Interviewer: The target is a DUF7153 domain-containing protein from Aphidomorpha, possibly a single domain of it: MENGSHSTFKLNIISQSTNHNCRRPLTLFSFITATARDGSQVTEKRLQDVSKVLKDNLTKGTALKCKEKNVVYPIIHFTEDRNSLMSVLQDQNEVNEHFKLHQGVYREIKSIECEDGNGPFVTTSTSISYIVSGFKLLDTSLVEVMIESWKDWTGARHIYLHIPYDLGLQRISLLKKVAPSSLNSFTYVVLAECLNVNTEEKKMLLLDFVQRMRIEKFLSGYLSVYELHKT

The starting nanobody, numbered sequentially along its chain, is: QVQLQESGGGVVGPGGSLRLACAFSGRTSLVRVAAWFRQTPGEERDFVAAINLKTGKTSYGDFVEGRFTITRDNAKNTVNLQMNFLKPEDTADYYCAAEDKSPSGKNTVYWGQGTQVTVSS

Predicted structure:
């Protein structure tokens, strides 16, 4: 077995420069949140209602459940299914009196690929976790500058350099919203995929890392930890 | 229950223009959104443009860069795509799609057969 983690690390940095010419598939993201009256949280009973809505309306794709409580987006769903992309143009995606969907169609425009040649990770659906960040930017006059410097203002560089190795960071993706132009959904989404969060100790390590990141980096965006949700 | 027929494809030189049309027939009263997608061989269908048939709101794919305009004519049950300043990379099969709202709760998306657009240099 080769020990190539250092060379893989350098190759991931170099490969990021080729993202411009490779059209990544469009992905519909649905961020599920409470209606405006509630302002904060869904109860545990209402979370069961959200899972039912996902099963009834968003059967294709991947659902993520937040590992933290009292968050704005307890459930996130995403899919590359073509038919599902049309739903973003409805503008009003209230599920019921308690929940609504903040939706956008996104394309990955930048990434950091992290290869791990130092040891095999046994990857299962229960070992996969995501750090998810969302950013709403009102001024589009600096788009090129924002995209070129994305690693710094999103916190992606901090994640890449400082996340505990044992969590199995695989990839950090910057996704830019293509549609709609609504302010209800994030302009940018960052996903950091961790493949080796397979114990309670590693889960707590990830949560602690993200909490420290919130405190130390003063990020202006949404930031939380998610795991795959069985739908 | 809804049938879509595209027209207007063809061959044009770089910088040229084409106008695609999509005609809906059948049970069209519940159609809420119409869209155009395009596909090159070996790739997945990519989003070009969409229009909400009730509100008139539009959205465009990232590669459109202001060159295409989607419009509706609800009286004629048609949606048009005006494509200007065409580039060789716009060469693709263009598909019309429509989403209706089923009274049974689940929305259905219908697709046309496609129309070829070729931009040759």
């Amino acid at each position: 077995m080769e020990n190539g983690s250092h060379s893989t690390f350098k190759l991931n940095i170099i490969s990021q420069s080729t993202n411009h010419n490779c059209r990544r598939p469009l992905t519909l993201f649905s961020f599920i949140t409470a209606t405006a009256r509630d302002g904060s949280q869904v109860t545990e009973k209402r979370l069961q209602d959200v899972s039912k809505v996902l099963k009834d309306n968003l059967t294709k794709g991947t659902a993520l459940k937040c590992k933290e409580k009292n968050v704005v987006y307890p459930i996130i769903h995403f899919t590359e299914d073509r038919n599902s992309l049309m739903s973003v143009l409805q503008d009003q995606n209230e599920v019921n009196e308690h929940f609504k969907l903040h939706q956008g169609v996104y394309r990955e425009i930048k990434s950091i690929e992290c290869e791990d040649g130092n040891g095999p990770f046994v990857t299962t659906s229960t070992s996969i976790s995501y750090i998810v960040s969302g950013f709403k930017l009102l001024d589009t006059s600096l788009v090129e500058v924002m995209i070129e410097s994305w690693k710094d203002w999103t916190g992606a560089r901090h994640i890449y350099l400082h996340i505990p190795y044992d969590l199995g960071l695989q990839r950090i993706s910057l996704l830019k919203k293509v549609a709609p132009s609504s302010l209800n959904s994030f302009t940018y989404v960052v996903l950091a995929e961790c493949l080796n969060v397979n114990t309670e100790e590693k889960k707590m390590l990830l949560l602690d890392f993200v909490q420290r990141m919130r405190i130390e980096k003063f990020l202006s965006g949404y930031l939380s930890v998610y795991e795959l949700h069985k739908t | 229950q809804v049938q879509l027929q595209e027209s207007g494809g063809g061959v044009v030189g770089p910088g040229g223009s084409l106008r695609l049309a999509c005609a809906f027939s059948g049970r069209t009263s519940l159609v809420r959104v119409a869209a155009w997608f395009r596909q090159t061989p070996g790739e997945e269908r990519d989003f070009v443009a969409a229009i909400n048939l009730k509100t008139g709101k539009t959205s465009y794919g990232d590669f459109v860069e202001g060159r295409f305009t989607i419009t509706r004519d609800n009286a004629k049950n048609t949606v048009n795509l005006q494509m200007n300043f065409l580039k060789p990379e716009d060469t693709a099969d263009y598909y019309c799609a429509a989403e209706d709202k089923s009274p049974s709760g689940k929305n259905t998306v219908y697709w046309g057969q496609g129309t070829q657009v070729t931009v040759s240099s």

Designer: All structures and binding outcomes here are computed, not measured.

Interviewer: What do I51V and S59T, both in CDR2, do?

Designer: The design ranks worse, so the starting sequence remains our reference, the best so far. The shorter Val51 loses a faint contact with target Leu89. Thr59 settles against the target's Leu89, Ala179 and Pro180, which serine only grazes, yet that added contact brings no net benefit.

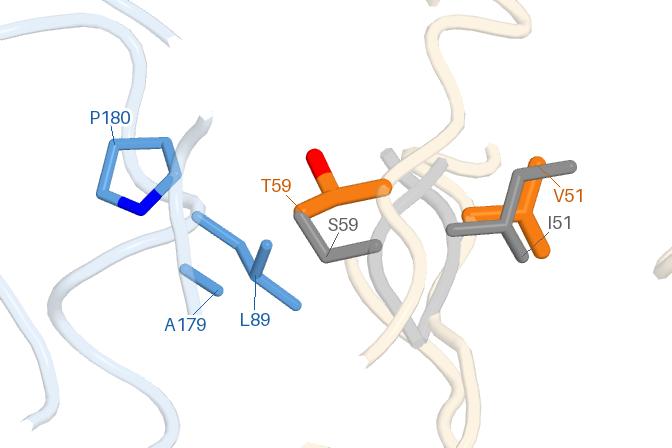
I51V and S59T near target Leu89, Ala179 and Pro180, with old side chains gray, new ones orange and target residues blue. These views use one predicted model apiece and draw its polar contacts as dashes; only those that persist from model to model count as bonds in the text.

Interviewer: How about R32Y in CDR1 with E99F in CDR3?

Designer: That ranks far worse, and the complex cannot be placed reliably. Binder Arg32 has no lasting contact, but Glu99 rests on target Met86 and hydrogen-bonds to target Gln90. Phenylalanine cannot make that bond, and its ring may be too bulky.

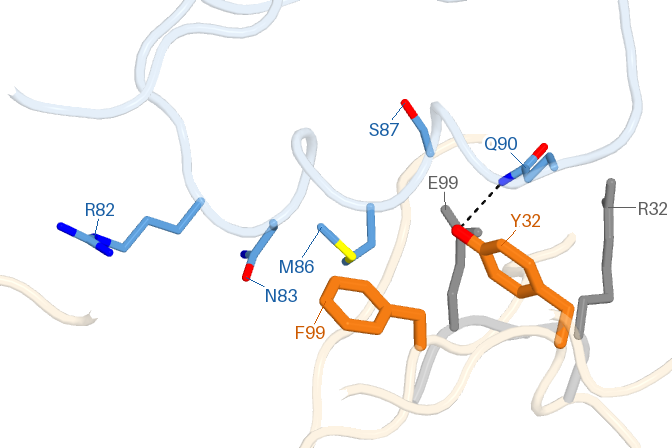
R32Y and E99F, with target Asn83, Met86 and Gln90.

Interviewer: And K57E in CDR2 with V109N in CDR3?

Designer: By the model, binding is much less likely. In the reference, Val109 lies against target Asn83 and Met86, while Lys57 has no consistent partner. A polar amide may suit the methionine poorly, though no dependable structure shows this.

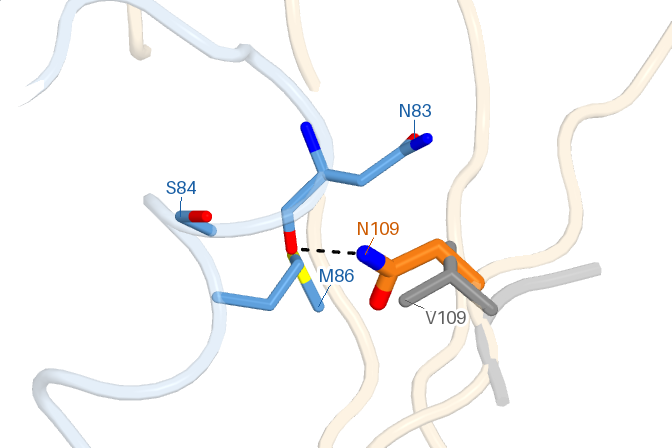
V109N beside target Asn83, Ser84 and Met86.

Interviewer: What happens with E99M and V109Q?

Designer: This step also ranks far worse, leaving the binding arrangement uncertain. Both original side chains touch target Met86. Methionine gives up glutamate's hydrogen bond to target Gln90, and glutamine replaces a compact nonpolar group with a long polar one. Either could be responsible.

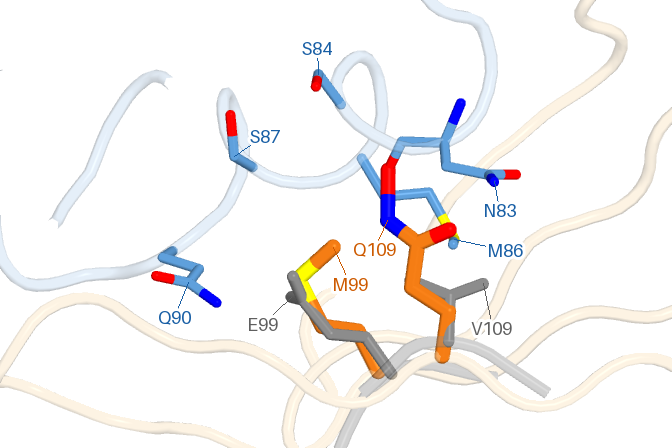
E99M and V109Q near target Asn83, Met86 and Gln90.

Interviewer: What about R32Q with A97M, at the base of CDR3?

Designer: The pair ranks much worse. Of the two binder residues, only Ala97 steadily contacts the target, at Met86. Where a methyl group already reaches, methionine may have no room, although the variant's own contacts are unresolved.

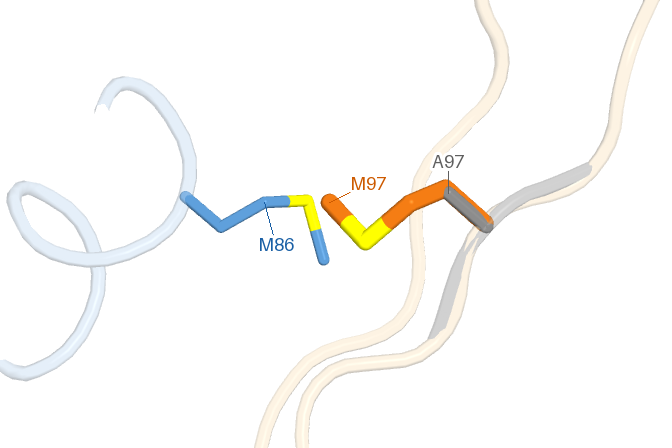
A97M overlaid on the reference pose, beside target Met86.

Interviewer: How do A98I and V109L fare in CDR3?

Designer: They rank far worse, with no trustworthy placement. Binder Ala98 only brushes target Met86, while Val109 sits against it and neighbouring Asn83. Both substitutions add nonpolar bulk, which might crowd the target helix or reshape the loop.

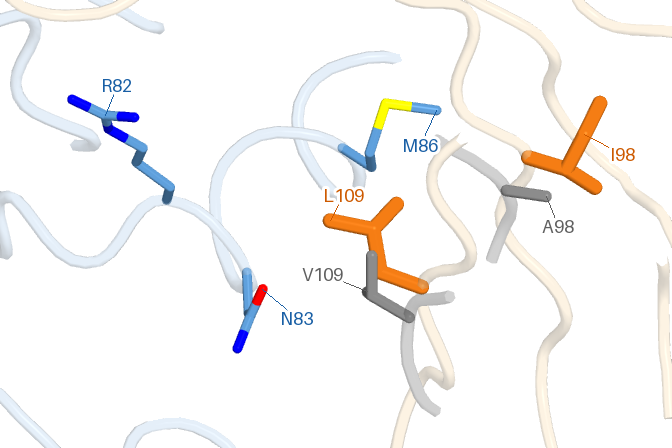
A98I and V109L, with target Arg82, Asn83 and Met86.

Interviewer: What comes of L30G and V33I in CDR1, together with E99L?

Designer: This design ranks better and becomes the reference. Binder position 30 has no stable contact before or after. Ile33 keeps valine's contacts with target Met86 and Leu89 and also reaches Gln90. Binder Leu99 stays on Met86 and exchanges the hydrogen bond to Gln90 for packing. Leucine plausibly suits the methionine better than a charged glutamate does, but the three substitutions share the credit.

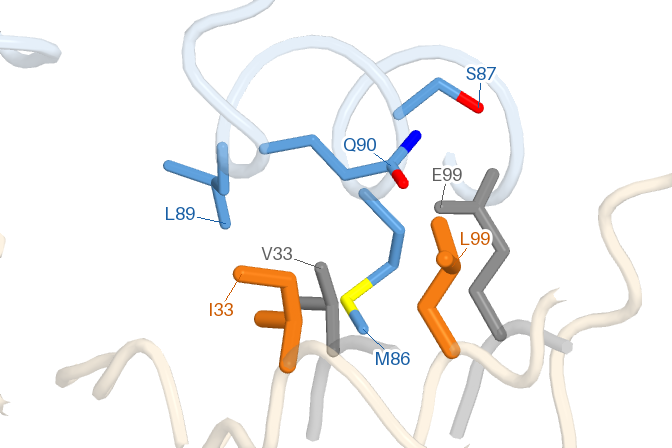
V33I and E99L near target Met86, Leu89 and Gln90.

Interviewer: From there, what do K57E and the CDR3 substitutions N107D and V109A do?

Designer: The model finds binding far less likely and settles on no clear complex. In this reference, Lys57 forms a salt bridge with target Asp91, which glutamate would be expected to repel. Alanine would also thin Val109's packing against target Asn83 and Met86. Binder Asn107 only skims target Ser87 and Gln90, so its part is unclear.

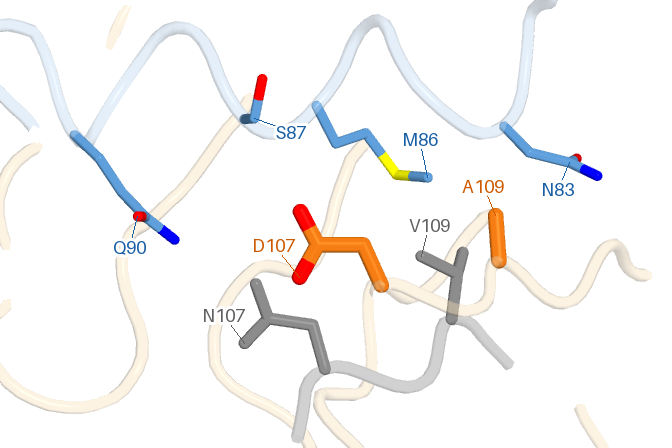
N107D and V109A, with target Asn83, Met86, Ser87 and Gln90.

Interviewer: And A35T in CDR1 with L99T?

Designer: The ranking is much worse. Binder Ala35 and Leu99 both lie against target Met86. Two threonines would bring hydroxyls toward that nonpolar side chain and shorten the reach of position 99. That is an inference, since the variant has no reliable pose.

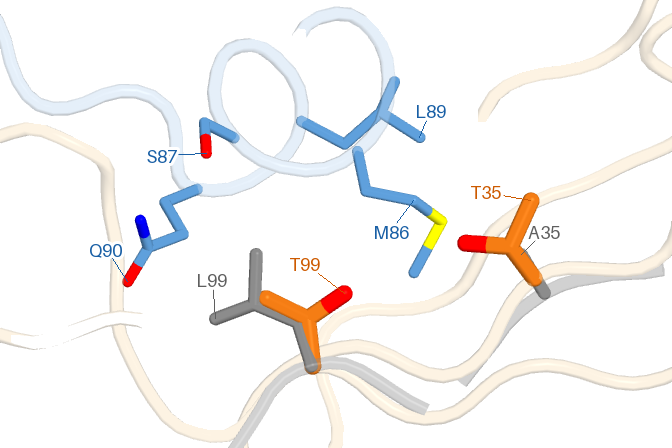
A35T and L99T overlaid on the reference pose, near target Met86, Leu89 and Gln90.

Interviewer: What follows from A97W and V109I?

Designer: They rank far worse, and their contacts cannot be established. Both original residues meet target Met86. Isoleucine adds just one carbon, whereas tryptophan adds a double ring, so crowding at position 97 is a reasonable guess that also fits the earlier methionine result.

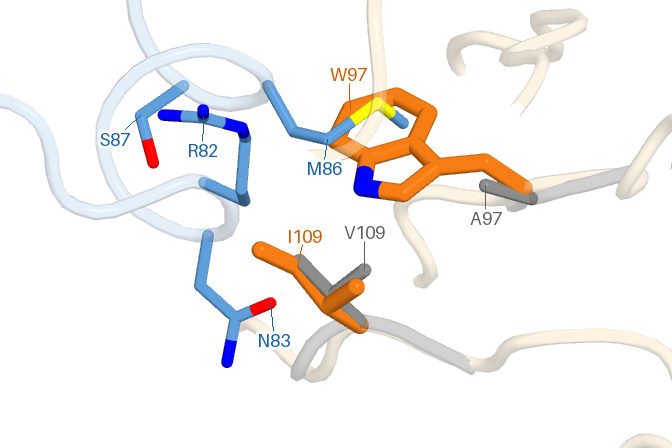
A97W and V109I overlaid on the reference pose, near target Asn83 and Met86.

Interviewer: Suppose A35F, A98V and V109F come together?

Designer: Predicted binding becomes much less likely, with no convincing arrangement. Binder Ala35 and Val109 already touch target Met86, and Ala98 is just within reach of it. Enlarging all three probably overfills the space around it.

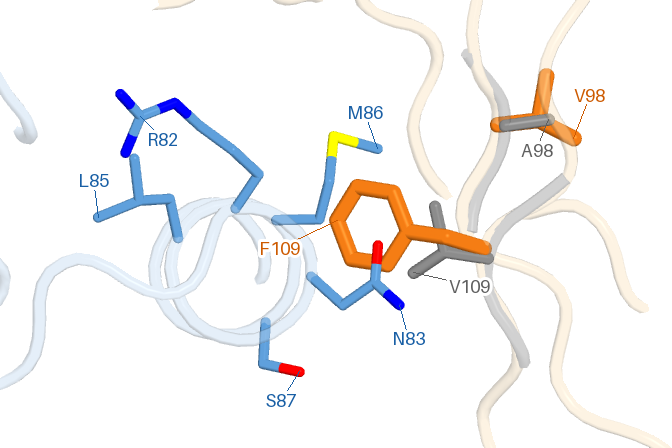
A98V and V109F overlaid on the reference pose, near target Arg82, Asn83 and Met86.

Interviewer: How does I33Y with S59N compare?

Designer: It ranks far worse. Binder Ile33 fits against target Met86, Leu89 and Gln90, while Ser59 makes only glancing contacts. Tyrosine's large ring may not fit the same space, but the new geometry is too uncertain to tell.

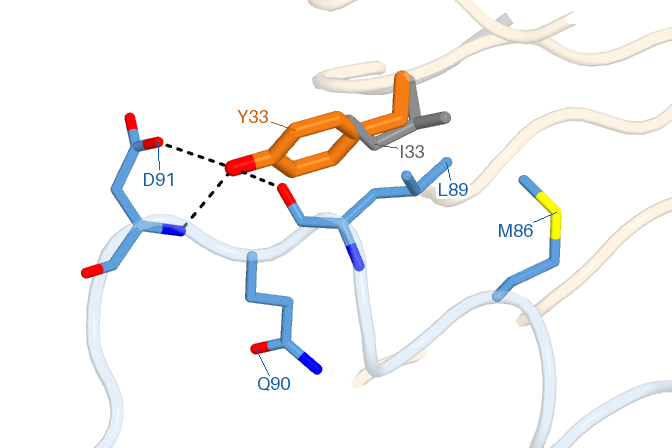
I33Y beside target Met86, Leu89, Gln90 and Asp91.

Interviewer: And I33T, A35F and N107K?

Designer: That combination is much less likely to bind, by the model, and has no secure placement. Threonine would make position 33's contact with target Met86 and Leu89 more polar, while phenylalanine could crowd Met86. Lysine adds charge at a marginal contact. These effects cannot be separated.

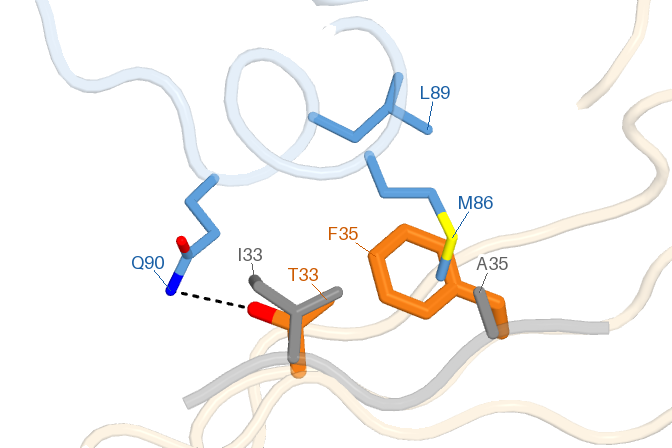
I33T and A35F near target Met86, Leu89 and Gln90.

Interviewer: What about I33V, restoring the starting residue, with T55S in CDR2?

Designer: This ranks better, and both substitutions enter the reference. Val33 touches target Met86, Leu89 and Gln90 just as isoleucine does, and position 55 has no persistent contact either way. Elsewhere, binder Glu44 regains a salt bridge with target Arg82, and binder Asn52 adds a hydrogen bond to the backbone of target Gln90. The local contacts do not explain the gain, but the nanobody may sit a little differently.

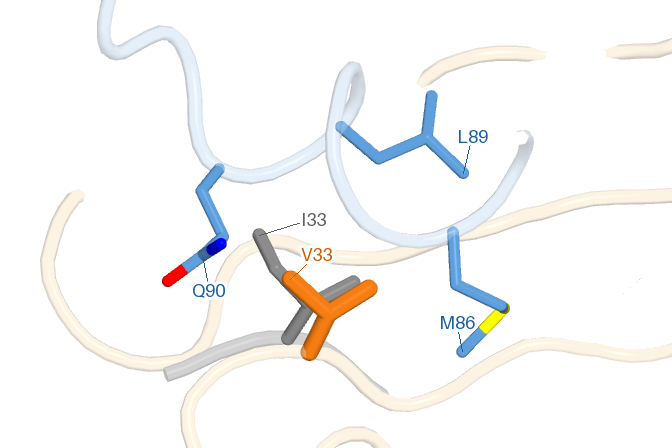
I33V beside target Met86, Leu89 and Gln90.

Interviewer: What do A50F in CDR2 and L99F do?

Designer: Together they rank far worse, without a well-defined complex. Binder Ala50 rests on target Leu89, and Leu99 on target Met86 and Gln90. Rigid rings may hold the helix away. Both steps with Phe99 fare badly, though neither tests it alone.

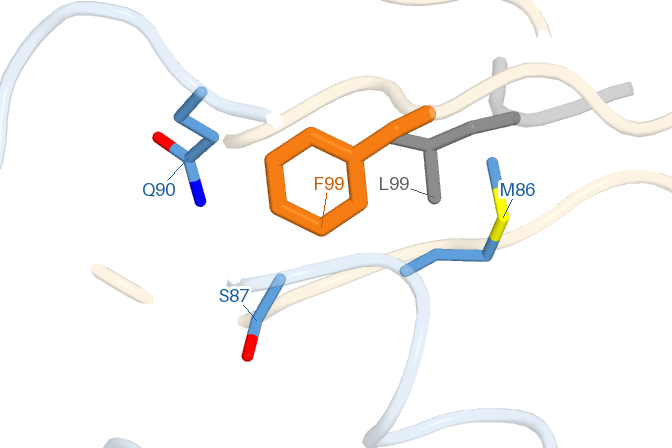
L99F near target Met86, Ser87 and Gln90.

Interviewer: And V33T with N52Y in CDR2?

Designer: The model rates binding far less likely. Binder Asn52 hydrogen-bonds to the backbone of target Leu89 and Gln90, a geometry tyrosine is unlikely to reproduce, and threonine puts a hydroxyl in place of one of Val33's methyl groups. No firm pose confirms either explanation, and the reference stands.

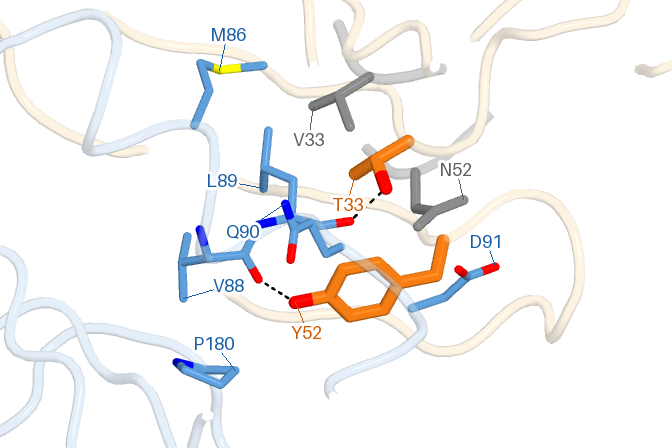
V33T and N52Y, with target Met86, Leu89, Gln90 and Asp91.

Interviewer: Which design is best overall?

Designer: The one carrying L30G, T55S and E99L. It ranks far better than the start, with a moderately confident predicted interface: QVQLQESGGGVVGPGGSLRLACAFSGRTSGVRVAAWFRQTPGEERDFVAAINLKSGKTSYGDFVEGRFTITRDNAKNTVNLQMNFLKPEDTADYYCAALDKSPSGKNTVYWGQGTQVTVSS

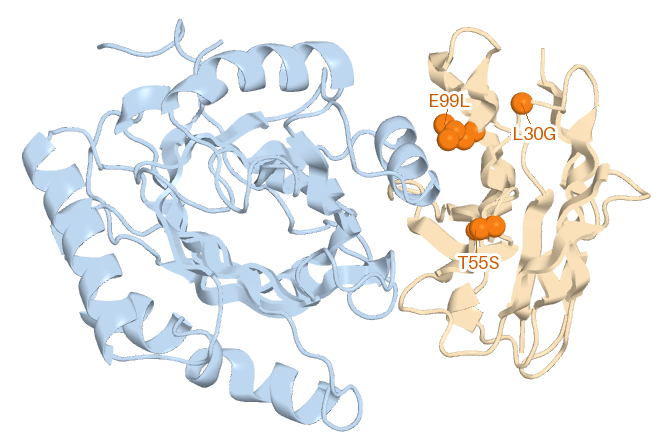
The final complex, with the target pale blue, the binder pale orange and side chains differing from the start as orange spheres.

Interviewer: What does this target want from a binder?

Designer: The predictions favor a close, nonpolar fit around the target helix bearing Met86, Leu89 and Gln90. The binder supplies small alanines at 35, 50 and 97, the mid-sized aliphatics Val33, Leu99 and Val109, and the framework rings Phe37 and Phe47. Isoleucine is also accommodated at 33.

Polar contacts surround that core. Binder Asn52 hydrogen-bonds to the target backbone, and binder Trp111 to target Asn83. Salt bridges join binder Glu44 to target Arg82, binder Asp46 and Asp62 to target Arg107, and binder Lys57 to target Asp91.

The predictions favor keeping those partners and avoiding new aromatic rings, enlarged alanines or polar replacements in the core. Every step replacing Val109 ranks far worse, even when its replacement is similar. Because substitutions always come in groups, these preferences are patterns across designs, with no single residue's effect isolated.